# Shaping a minibinder against a YceI-like domain

The surface covered by this minibinder brings together a short stretch of strand, the start of a helix and several loops. It belongs to a YceI-like domain protein from Cloacibacterium, and it mixes greasy phenylalanine, methionine and isoleucine side chains with asparagines and lysines.

Target sequence: MKTLSTVLKTAVLLLSLNVSAQEKTSFVSINGTTNVNTFKCVNNSFHQLVPLSLNHSSDNKFAETSINLIVKDFDCKNRIMTNDFRDIIHAEKYPFLNITFLSLDKKDHNTYKAFVQVKMMNKVKKYFVDLTLKDSVLVGNKTLRFSEFDIVPPKKFGGMVSVKDDLNLAVSLKVKP

Starting binder, 63 residues: MEEFREFLKENGFDFDDEEIEKLYKLKKAIEEHLGRKLSRDEQYELSSYQYSGYKERKRERQQ

Backbone model:
Amino acid sequence: MKTLSTVLKTAVLLLSLNVSAQEKTSFVSINGTTNVNTFKCVNNSFHQLVPLSLNHSSDNKFAETSINLIVKDFDCKNRIMTNDFRDIIHAEKYPFLNITFLSLDKKDHNTYKAFVQVKMMNKVKKYFVDLTLKDSVLVGNKTLRFSEFDIVPPKKFGGMVSVKDDLNLAVSLKVKP
Amino acid sequence: MEEFREFLKENGFDFDDEEIEKLYKLKKAIEEHLGRKLSRDEQYELSSYQYSGYKERKRERQQ
């Protein structure tokens, strides 16, 4: 009797843990606006984990602090938007978007200030980004501009539909245990 | 308007009435600006742009 009840309770707990683990998938999103709507393009096909304690010695290794995204893996939730995004960012010529953590400084028990390098297209830009740690996931965002990367936001329907220059780069990144 | 509603249904755009009205007004404004009617492919493209983020906007209106 106790053995069967214990097995049932254990199975329920395992199912709950599996659901929680699936919710912690790392992703990067690029969020934009047009004069008529918003769009969100999500990439979750990478496996790099972020170490909370970056080595501050003279021997920093980019491979352990870098997130390299395959641009074609961004999904904007419909085929037309996804194809437009790939064209705007020239995915065929520039197949990778790279985010490298140059430093990660703890501000209090659950907030961090990161200095990040973003390589998109053939441009490299650096930003300070505030991150919040919850449940072993670092979350934050930074507003960039398409024009910083020599991307001209497209206009459609004779200019009646246009993409704004501001874009939001958002991250939800699992940390290295 | 009824023809446009049928177009949206045929193509799987399950907008509510409020969103259909907004999209139809946008379509008419574009057609006035261009001086012509949109083709079916152009209607599909415009509807696809509007459908992006629709589920999130609908959730926010229901709060």

In the starting model, the binder's second helix lay against target residues V36, F157, G158 and M160. Its third helix reached N37, T38, N78, I80, M81, D84 and K156, and also touched F157.

All structures and outcomes here were computed, and none was measured. Each mutant was built on the best design so far, called the reference, and compared with it.

## 1. R5K

Binder residue R5, in the first helix, had no steady contact with the target. Swapping it for lysine left predicted binding about the same. The lysine made no lasting contact either, as might be expected of a charge-preserving change away from the interface. The starting design remained the reference.

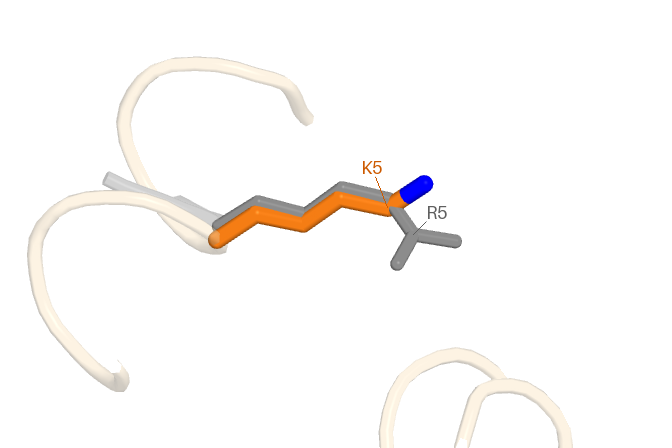
R5K, with no target residue near enough to draw; close-ups show the old side chain in gray, the new one in orange and target residues in blue. Only one of the repeated predictions is pictured each time, with dashes for its possible hydrogen bonds; the text counts only contacts that most of the models share.

## 2. I30Y, Y51W, R57N

In the binder's second helix, I30 packed against target F157 and M160. In the third, Y51 grazed target N37 and R57 hydrogen-bonded to it. Together, the substitutions were predicted to weaken binding and were dropped. The mutant had no reliable placement on the target, so its contacts could not be read. Added bulk or a lost hydrogen bond might have been responsible.

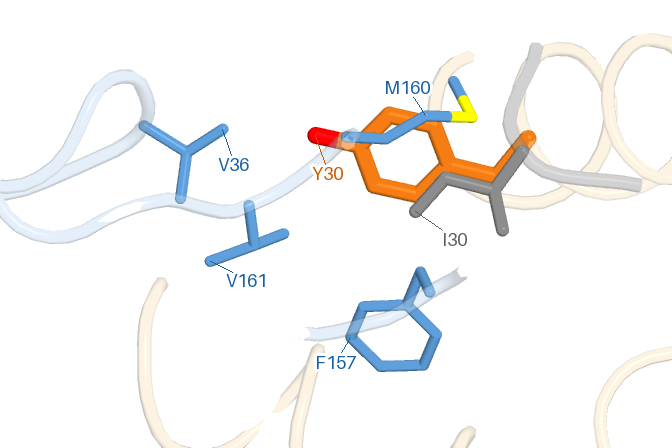
I30Y with target residues V36, F157, M160 and V161.

## 3. E56I

E56, in the binder's third helix, only brushed target K40. With isoleucine there, computed binding was essentially unchanged, and the reference stayed. I56 packed against target F39, a natural partner for a nonpolar side chain. Binder S48 and Q50 gained hydrogen bonds to target N78 and N37, but S48 lost its packing with I80, and binder Y49 with F157. The gains and losses may have cancelled.

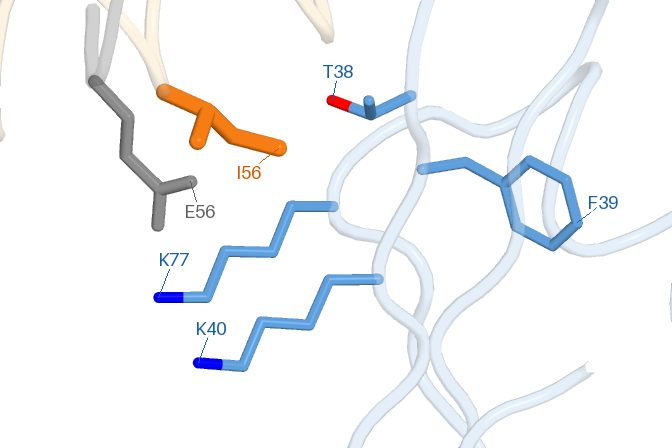
E56I with target residues T38, F39, K40 and K77.

## 4. R57G

This substitution removed the third-helix side chain that hydrogen-bonded to target N37. Predicted binding was weaker, so arginine stayed. G57 had no steady contact, and binder Y49 slipped off target F157, although Q50 gained packing against N37. The missing hydrogen bond is a likely cause, and glycine's flexibility may also have loosened the helix.

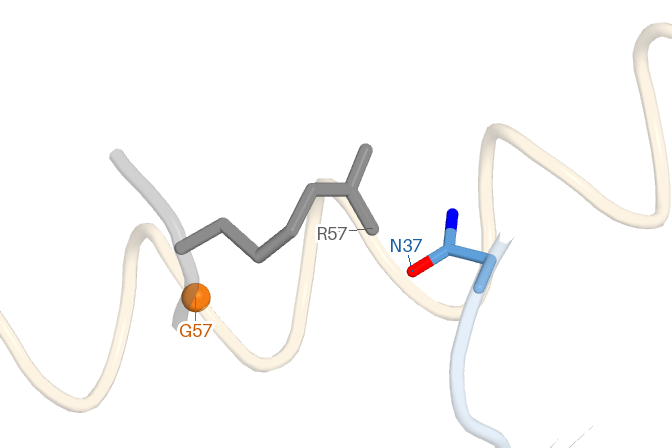
R57G with target residue N37.

## 5. Q50M, Y51E, E56I

All of these lay in the binder's third helix, where Q50 hydrogen-bonded through its backbone to target N37, Y51 grazed N37 and E56 grazed K40. The combination was predicted to boost binding and became the reference.

M50 kept the backbone bond, E51 lightly touched target N78, and I56 packed against F39. Binder Y49 also gained contact with target V161. Since E56I alone had been neutral, the gain probably needed one or both of the other substitutions, perhaps working with it.

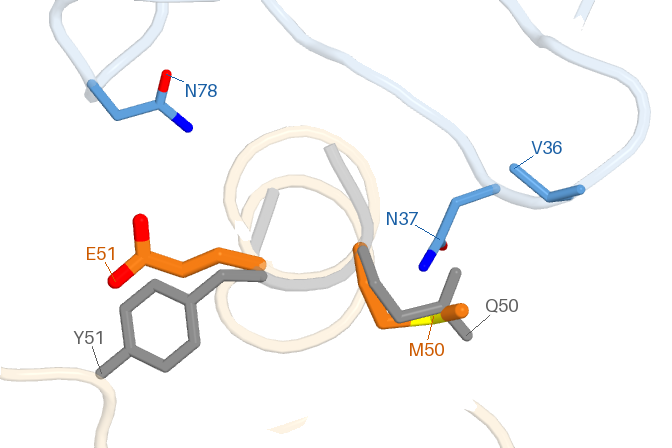
Q50M and Y51E with target residues V36, N37 and N78.

## 6. L26N, I30V, Y54R

Binder L26 and I30, in the second helix, packed against target V36 and the F157/M160 pair, respectively. Y54, in the third, had only a glancing contact with N37. Computed binding fell sharply, and the mutant was discarded. No dependable bound structure emerged. Making L26 polar while shortening I30 could have eroded the hydrophobic contact, but Y54R cannot be excluded.

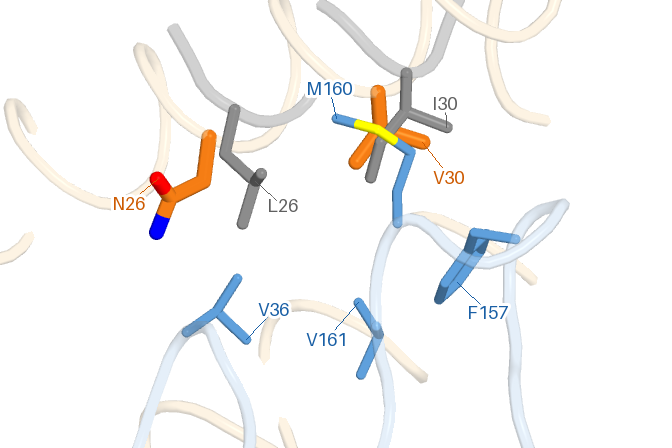
I30V and L26N with target residues V36, F157, M160 and V161.

## 7. R59E

R59, late in the binder's third helix, had no lasting contact with the target. Reversing its charge was predicted to strengthen binding, and E59 joined the reference. The glutamate formed a salt bridge with target K77. An arginine would tend to repel that lysine, so the substitution probably turned an idle position into an attractive one.

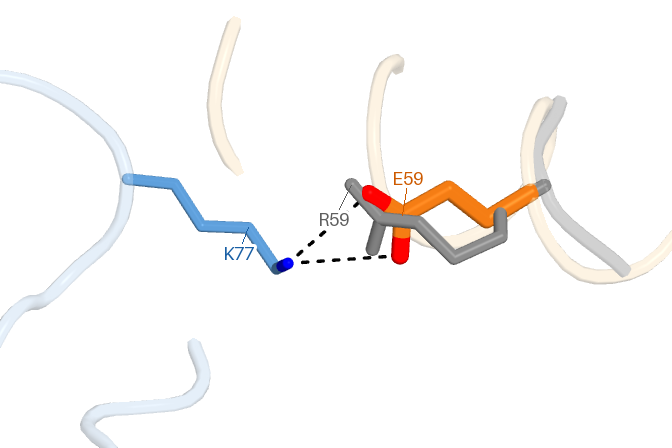
R59E with target residue K77.

## 8. E59Y

Here tyrosine replaced the binder glutamate that paired with target K77. The mutant ranked worse, and E59 was retained. Y59 found no steady partner, which suggests that a large neutral ring could not stand in for the negative charge.

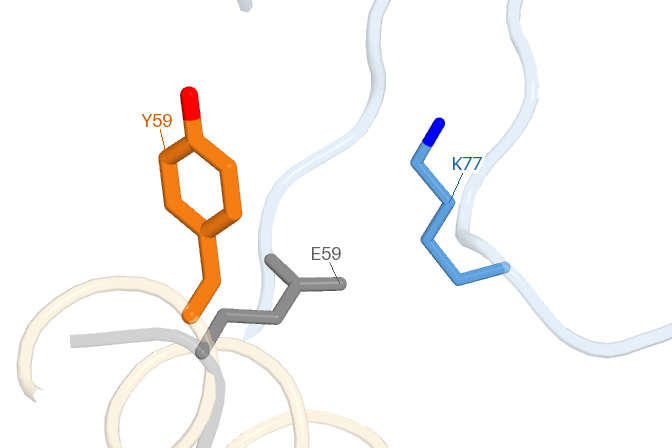
E59Y with target residue K77.

## 9. L38I, E45M, R57D

L38, in the loop before the binder's third helix, packed against target F157. So did E45, which also formed a salt bridge with K156 while sitting near the like-charged D84. R57 hydrogen-bonded to target N37. Computed binding went down, and none of the substitutions was kept.

I38 and D57 had no steady contacts, and M45 only skimmed target I80, K156 and F157. Binder Y49 lost its packing with K156 and F157, and H33 with G158, while S52 gained a hydrogen bond to the backbone of target C76. Any relief from repulsion by D84 was apparently outweighed, though the losses cannot be pinned on one substitution.

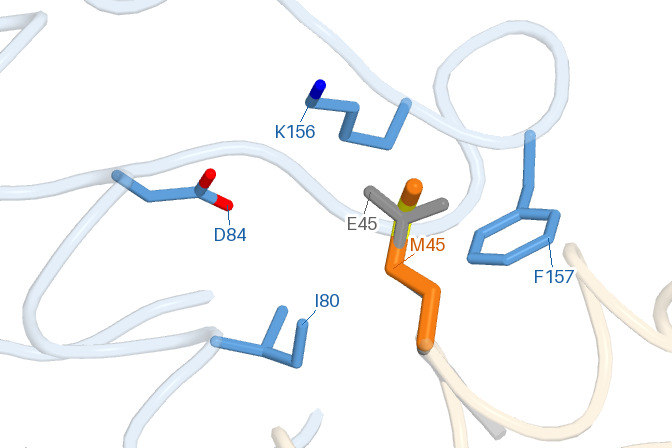
E45M with target residues I80, D84, K156 and F157.

## 10. S52A

S52, in the binder's third helix, hydrogen-bonded to the backbone of target T38 and packed against F39 and M81. Removing its hydroxyl was predicted to diminish binding greatly, so serine stayed.

A52 made only faint contact with target C76, N78 and M81. Binder S48 also lost its backbone bond to N78, and Y49 came away from K156 and V161. The hydroxyl probably fixed the helix against the target's strand, holding neighboring contacts in place.

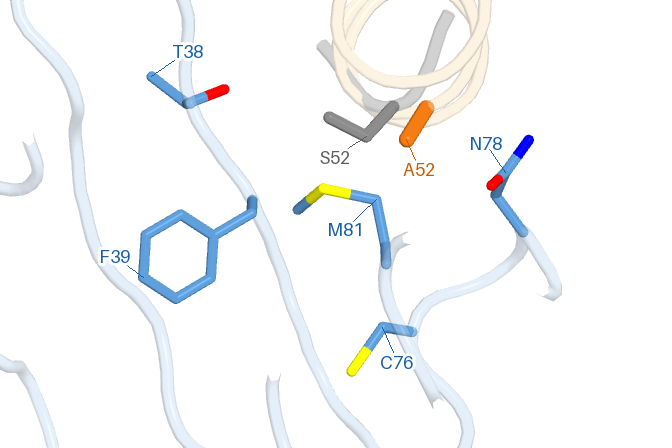
S52A with target residues T38, F39, C76, N78 and M81.

## 11. I20T

I20 lay in the binder's second helix, without steady contact with the target. The threonine mutant ranked about level with the reference and was not adopted. T20 also stayed clear of the target, so the added polarity seemingly mattered little to the interface.

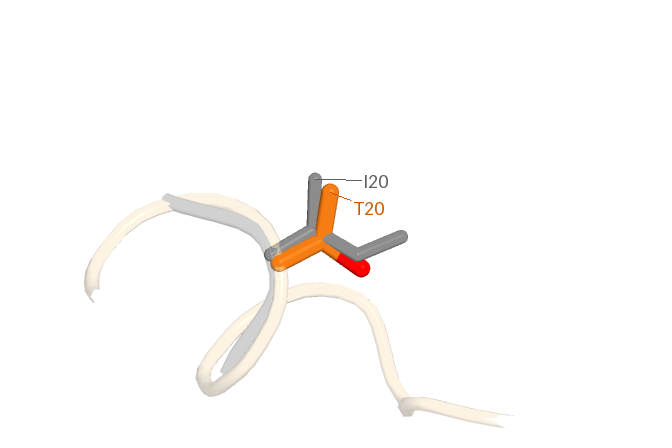
I20T, with no target residue near enough to draw.

## 12. G53A

G53, in the binder's third helix, shared a backbone-to-backbone hydrogen bond with target T38. With a methyl group added, predicted binding was weaker, and glycine was kept.

A53 merely brushed target N37 and T38. The backbone bond to N37 shifted from binder M50 to Y49, and S52 gained a bond to the backbone of target C76, while H33 and Y49 lost packing with G158 and K156. Alanine usually suits a helix, but here it probably kept the backbones from approaching closely.

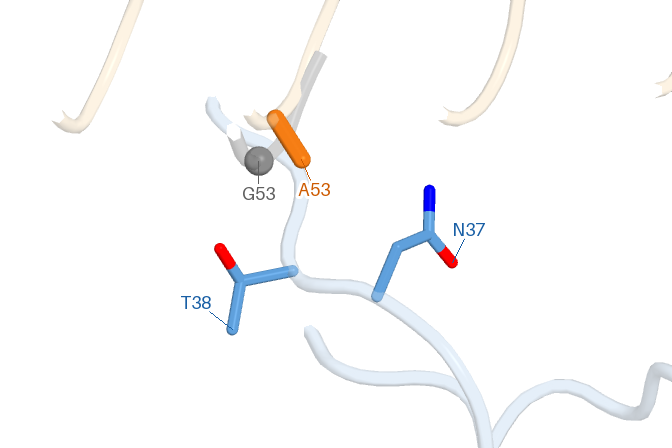
G53A with target residues N37 and T38.

## 13. K55L

K55, in the binder's third helix, packed against target K77 and hydrogen-bonded to its backbone. With leucine in its place, computed binding went up, making this the new reference. L55 kept the packing but not the hydrogen bond. Leucine can rest against the hydrocarbon part of a lysine without bringing another positive charge, and it favors helices, which may together explain the gain.

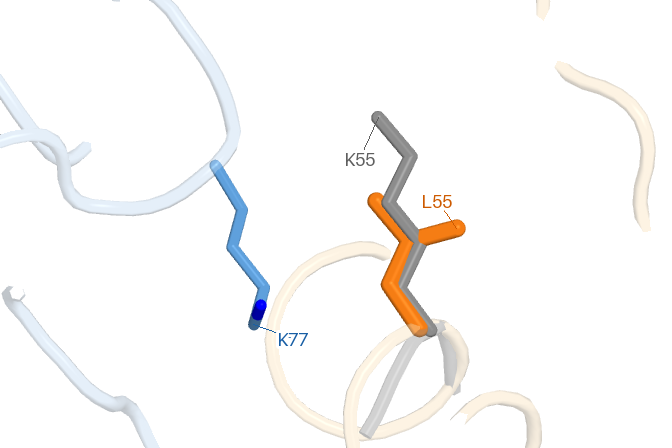
K55L with target residue K77.

## 14. I30L, E51L, E59W

Binder I30 packed against target F157 and M160, E51 by now hydrogen-bonded to N78, and E59 paired with K77. Changing them together was predicted to weaken binding severely, and the reference stood. The resulting complex was too uncertain to interpret. Neither replacement for glutamate could reproduce its polar contact, so the result does not show whether leucine alone would be tolerated at position 30.

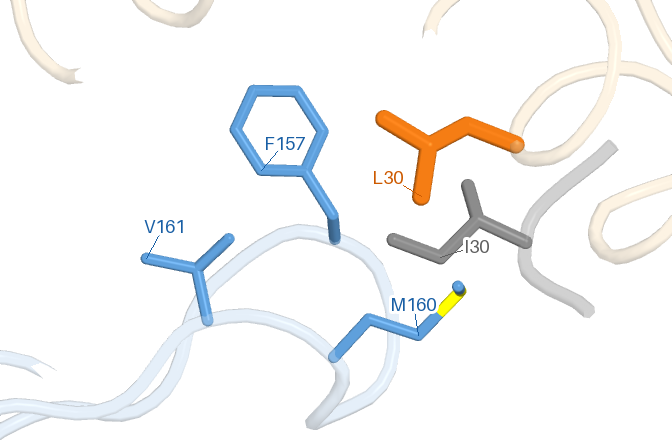
I30L with target residues F157, M160 and V161.

## 15. I30K, E42N, S48N

I30 and third-helix E42 both leaned on target F157, with I30 also touching M160. Binder S48 packed against target I80 and hydrogen-bonded through its backbone to N78. This mutant ranked far worse and was set aside. It had no trustworthy binding geometry. A charged lysine would be a poor match for the greasy F157/M160 patch, though either asparagine could have contributed.

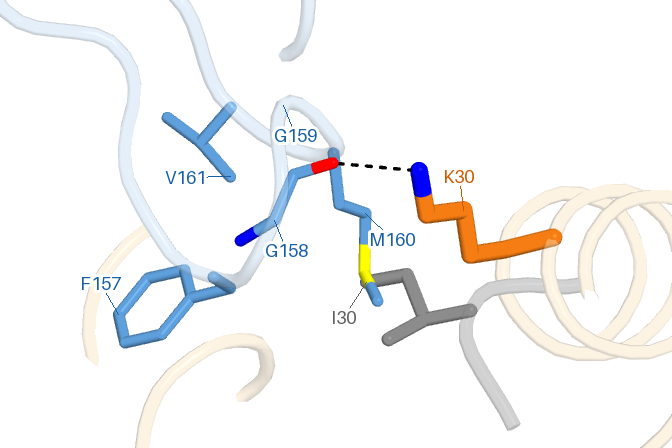
I30K with target residues F157, G158, G159, M160 and V161.

## 16. E51D

This substitution kept the charge of binder E51, which hydrogen-bonded to target N78, but shortened it by one carbon. Predicted binding declined, so glutamate remained. D51 made only marginal contact with N78, suggesting that reach mattered and that negative charge alone was not enough.

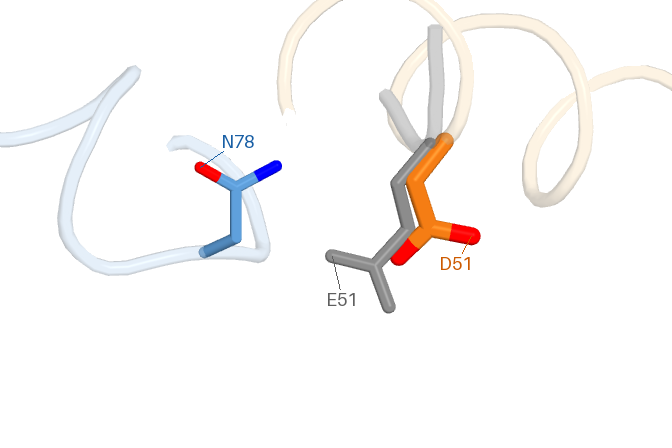
E51D with target residue N78.

## 17. H33M, L38W, E45V

H33, in the binder's second helix, hydrogen-bonded to the backbone of target G158 and packed against G158 and M160. Binder L38 and E45 touched F157, and E45 also paired with K156. Predicted binding was much weaker, and the substitutions were rejected. The mutant could not be placed with confidence. Losing the polar contacts or crowding F157 with tryptophan are both plausible, untested explanations.

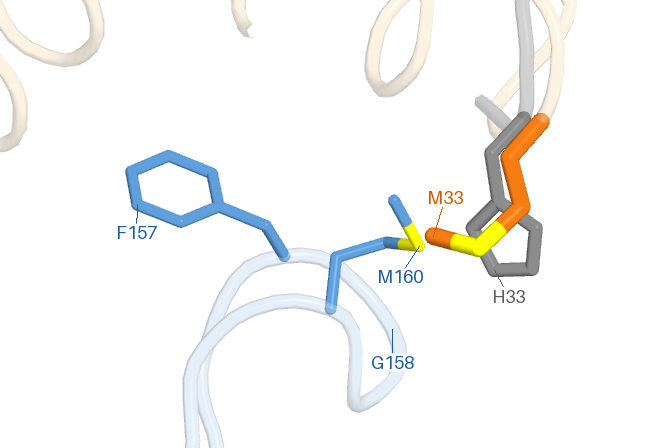
H33M with target residues F157, G158 and M160.

## 18. I30Y, E42M, M50A

Binder I30 and E42 packed against target F157, I30 also met M160, and M50 bonded to N37 through its backbone. Computed binding dropped steeply, leaving the reference in place. The model offered no convincing arrangement to explain why. Tyrosine may have been too bulky at position 30, but as in mutant 2, it arrived with other substitutions.

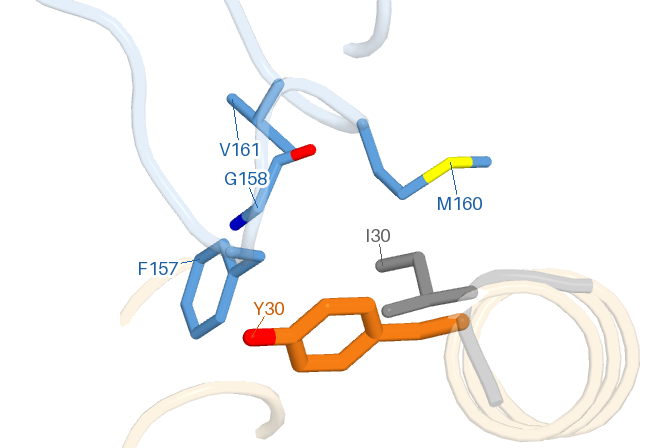
I30Y with target residues F157, G158, M160 and V161.

## 19. E59K

Lysine replaced the binder glutamate that formed the salt bridge with target K77. This was predicted to diminish binding, and E59 stayed. K59 put a like charge beside K77, binder L55 and I56 lost their packing against that residue, and S52 lost contact with target M81. Arginine, tyrosine and lysine had all ranked below glutamate here, pointing to a preference for negative charge.

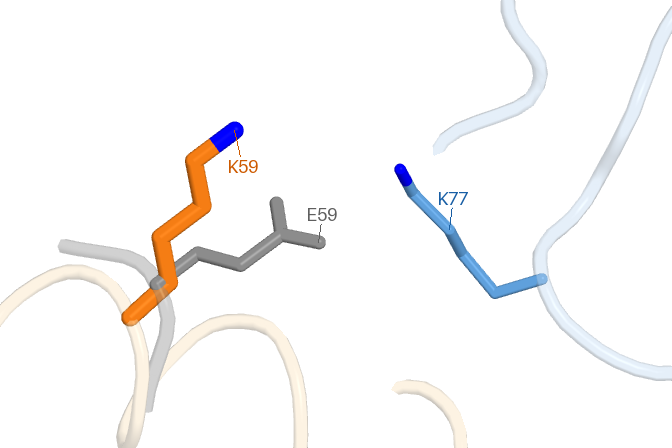
E59K with target residue K77.

## What this target wants from a binder

The best design was mutant 13, which carried Q50M, Y51E, K55L, E56I and R59E. Its predicted binding was far stronger than that of the starting design, and its interface was modelled with confidence.

Final binder: MEEFREFLKENGFDFDDEEIEKLYKLKKAIEEHLGRKLSRDEQYELSSYMESGYLIRKEERQQ

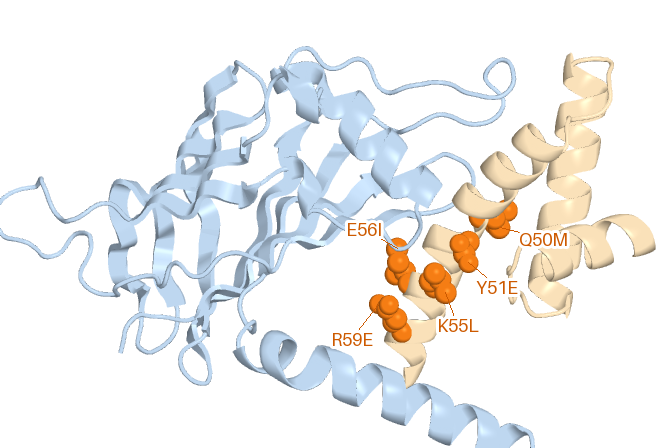
The final complex, with the target in pale blue, the binder in pale orange and side chains that differ from the start as orange spheres.

The predictions favor a third helix held close to the target's strand. That means a small hydrogen-bonding serine at binder position 52 and glycine at 53, both engaging target T38. They also favor long polar side chains nearby: arginine at 57 for target N37, and glutamate at 51 for N78.

Around target K77, the preferred arrangement is a negative charge at binder position 59 and nonpolar packing from L55. I56 adds contact with K77 and F39, though it brought no predicted gain alone.

On the other side, binder L26 covers target V36, while I30, H33, L38, E42, E45 and L46 gather around F157, G158 and M160. This patch appears to suit fitted hydrophobic packing, edged by the H33 hydrogen bond and the E45 salt bridge. Every mutant altering it ranked worse, but each carried several substitutions, so individual requirements remain uncertain. Binder Y49, never substituted, links this region to target I80, M81 and D84.

The predictions argue against removing the hydroxyl at binder position 52, adding bulk at 53, shortening 51 or 57, and placing positive charge beside target K77.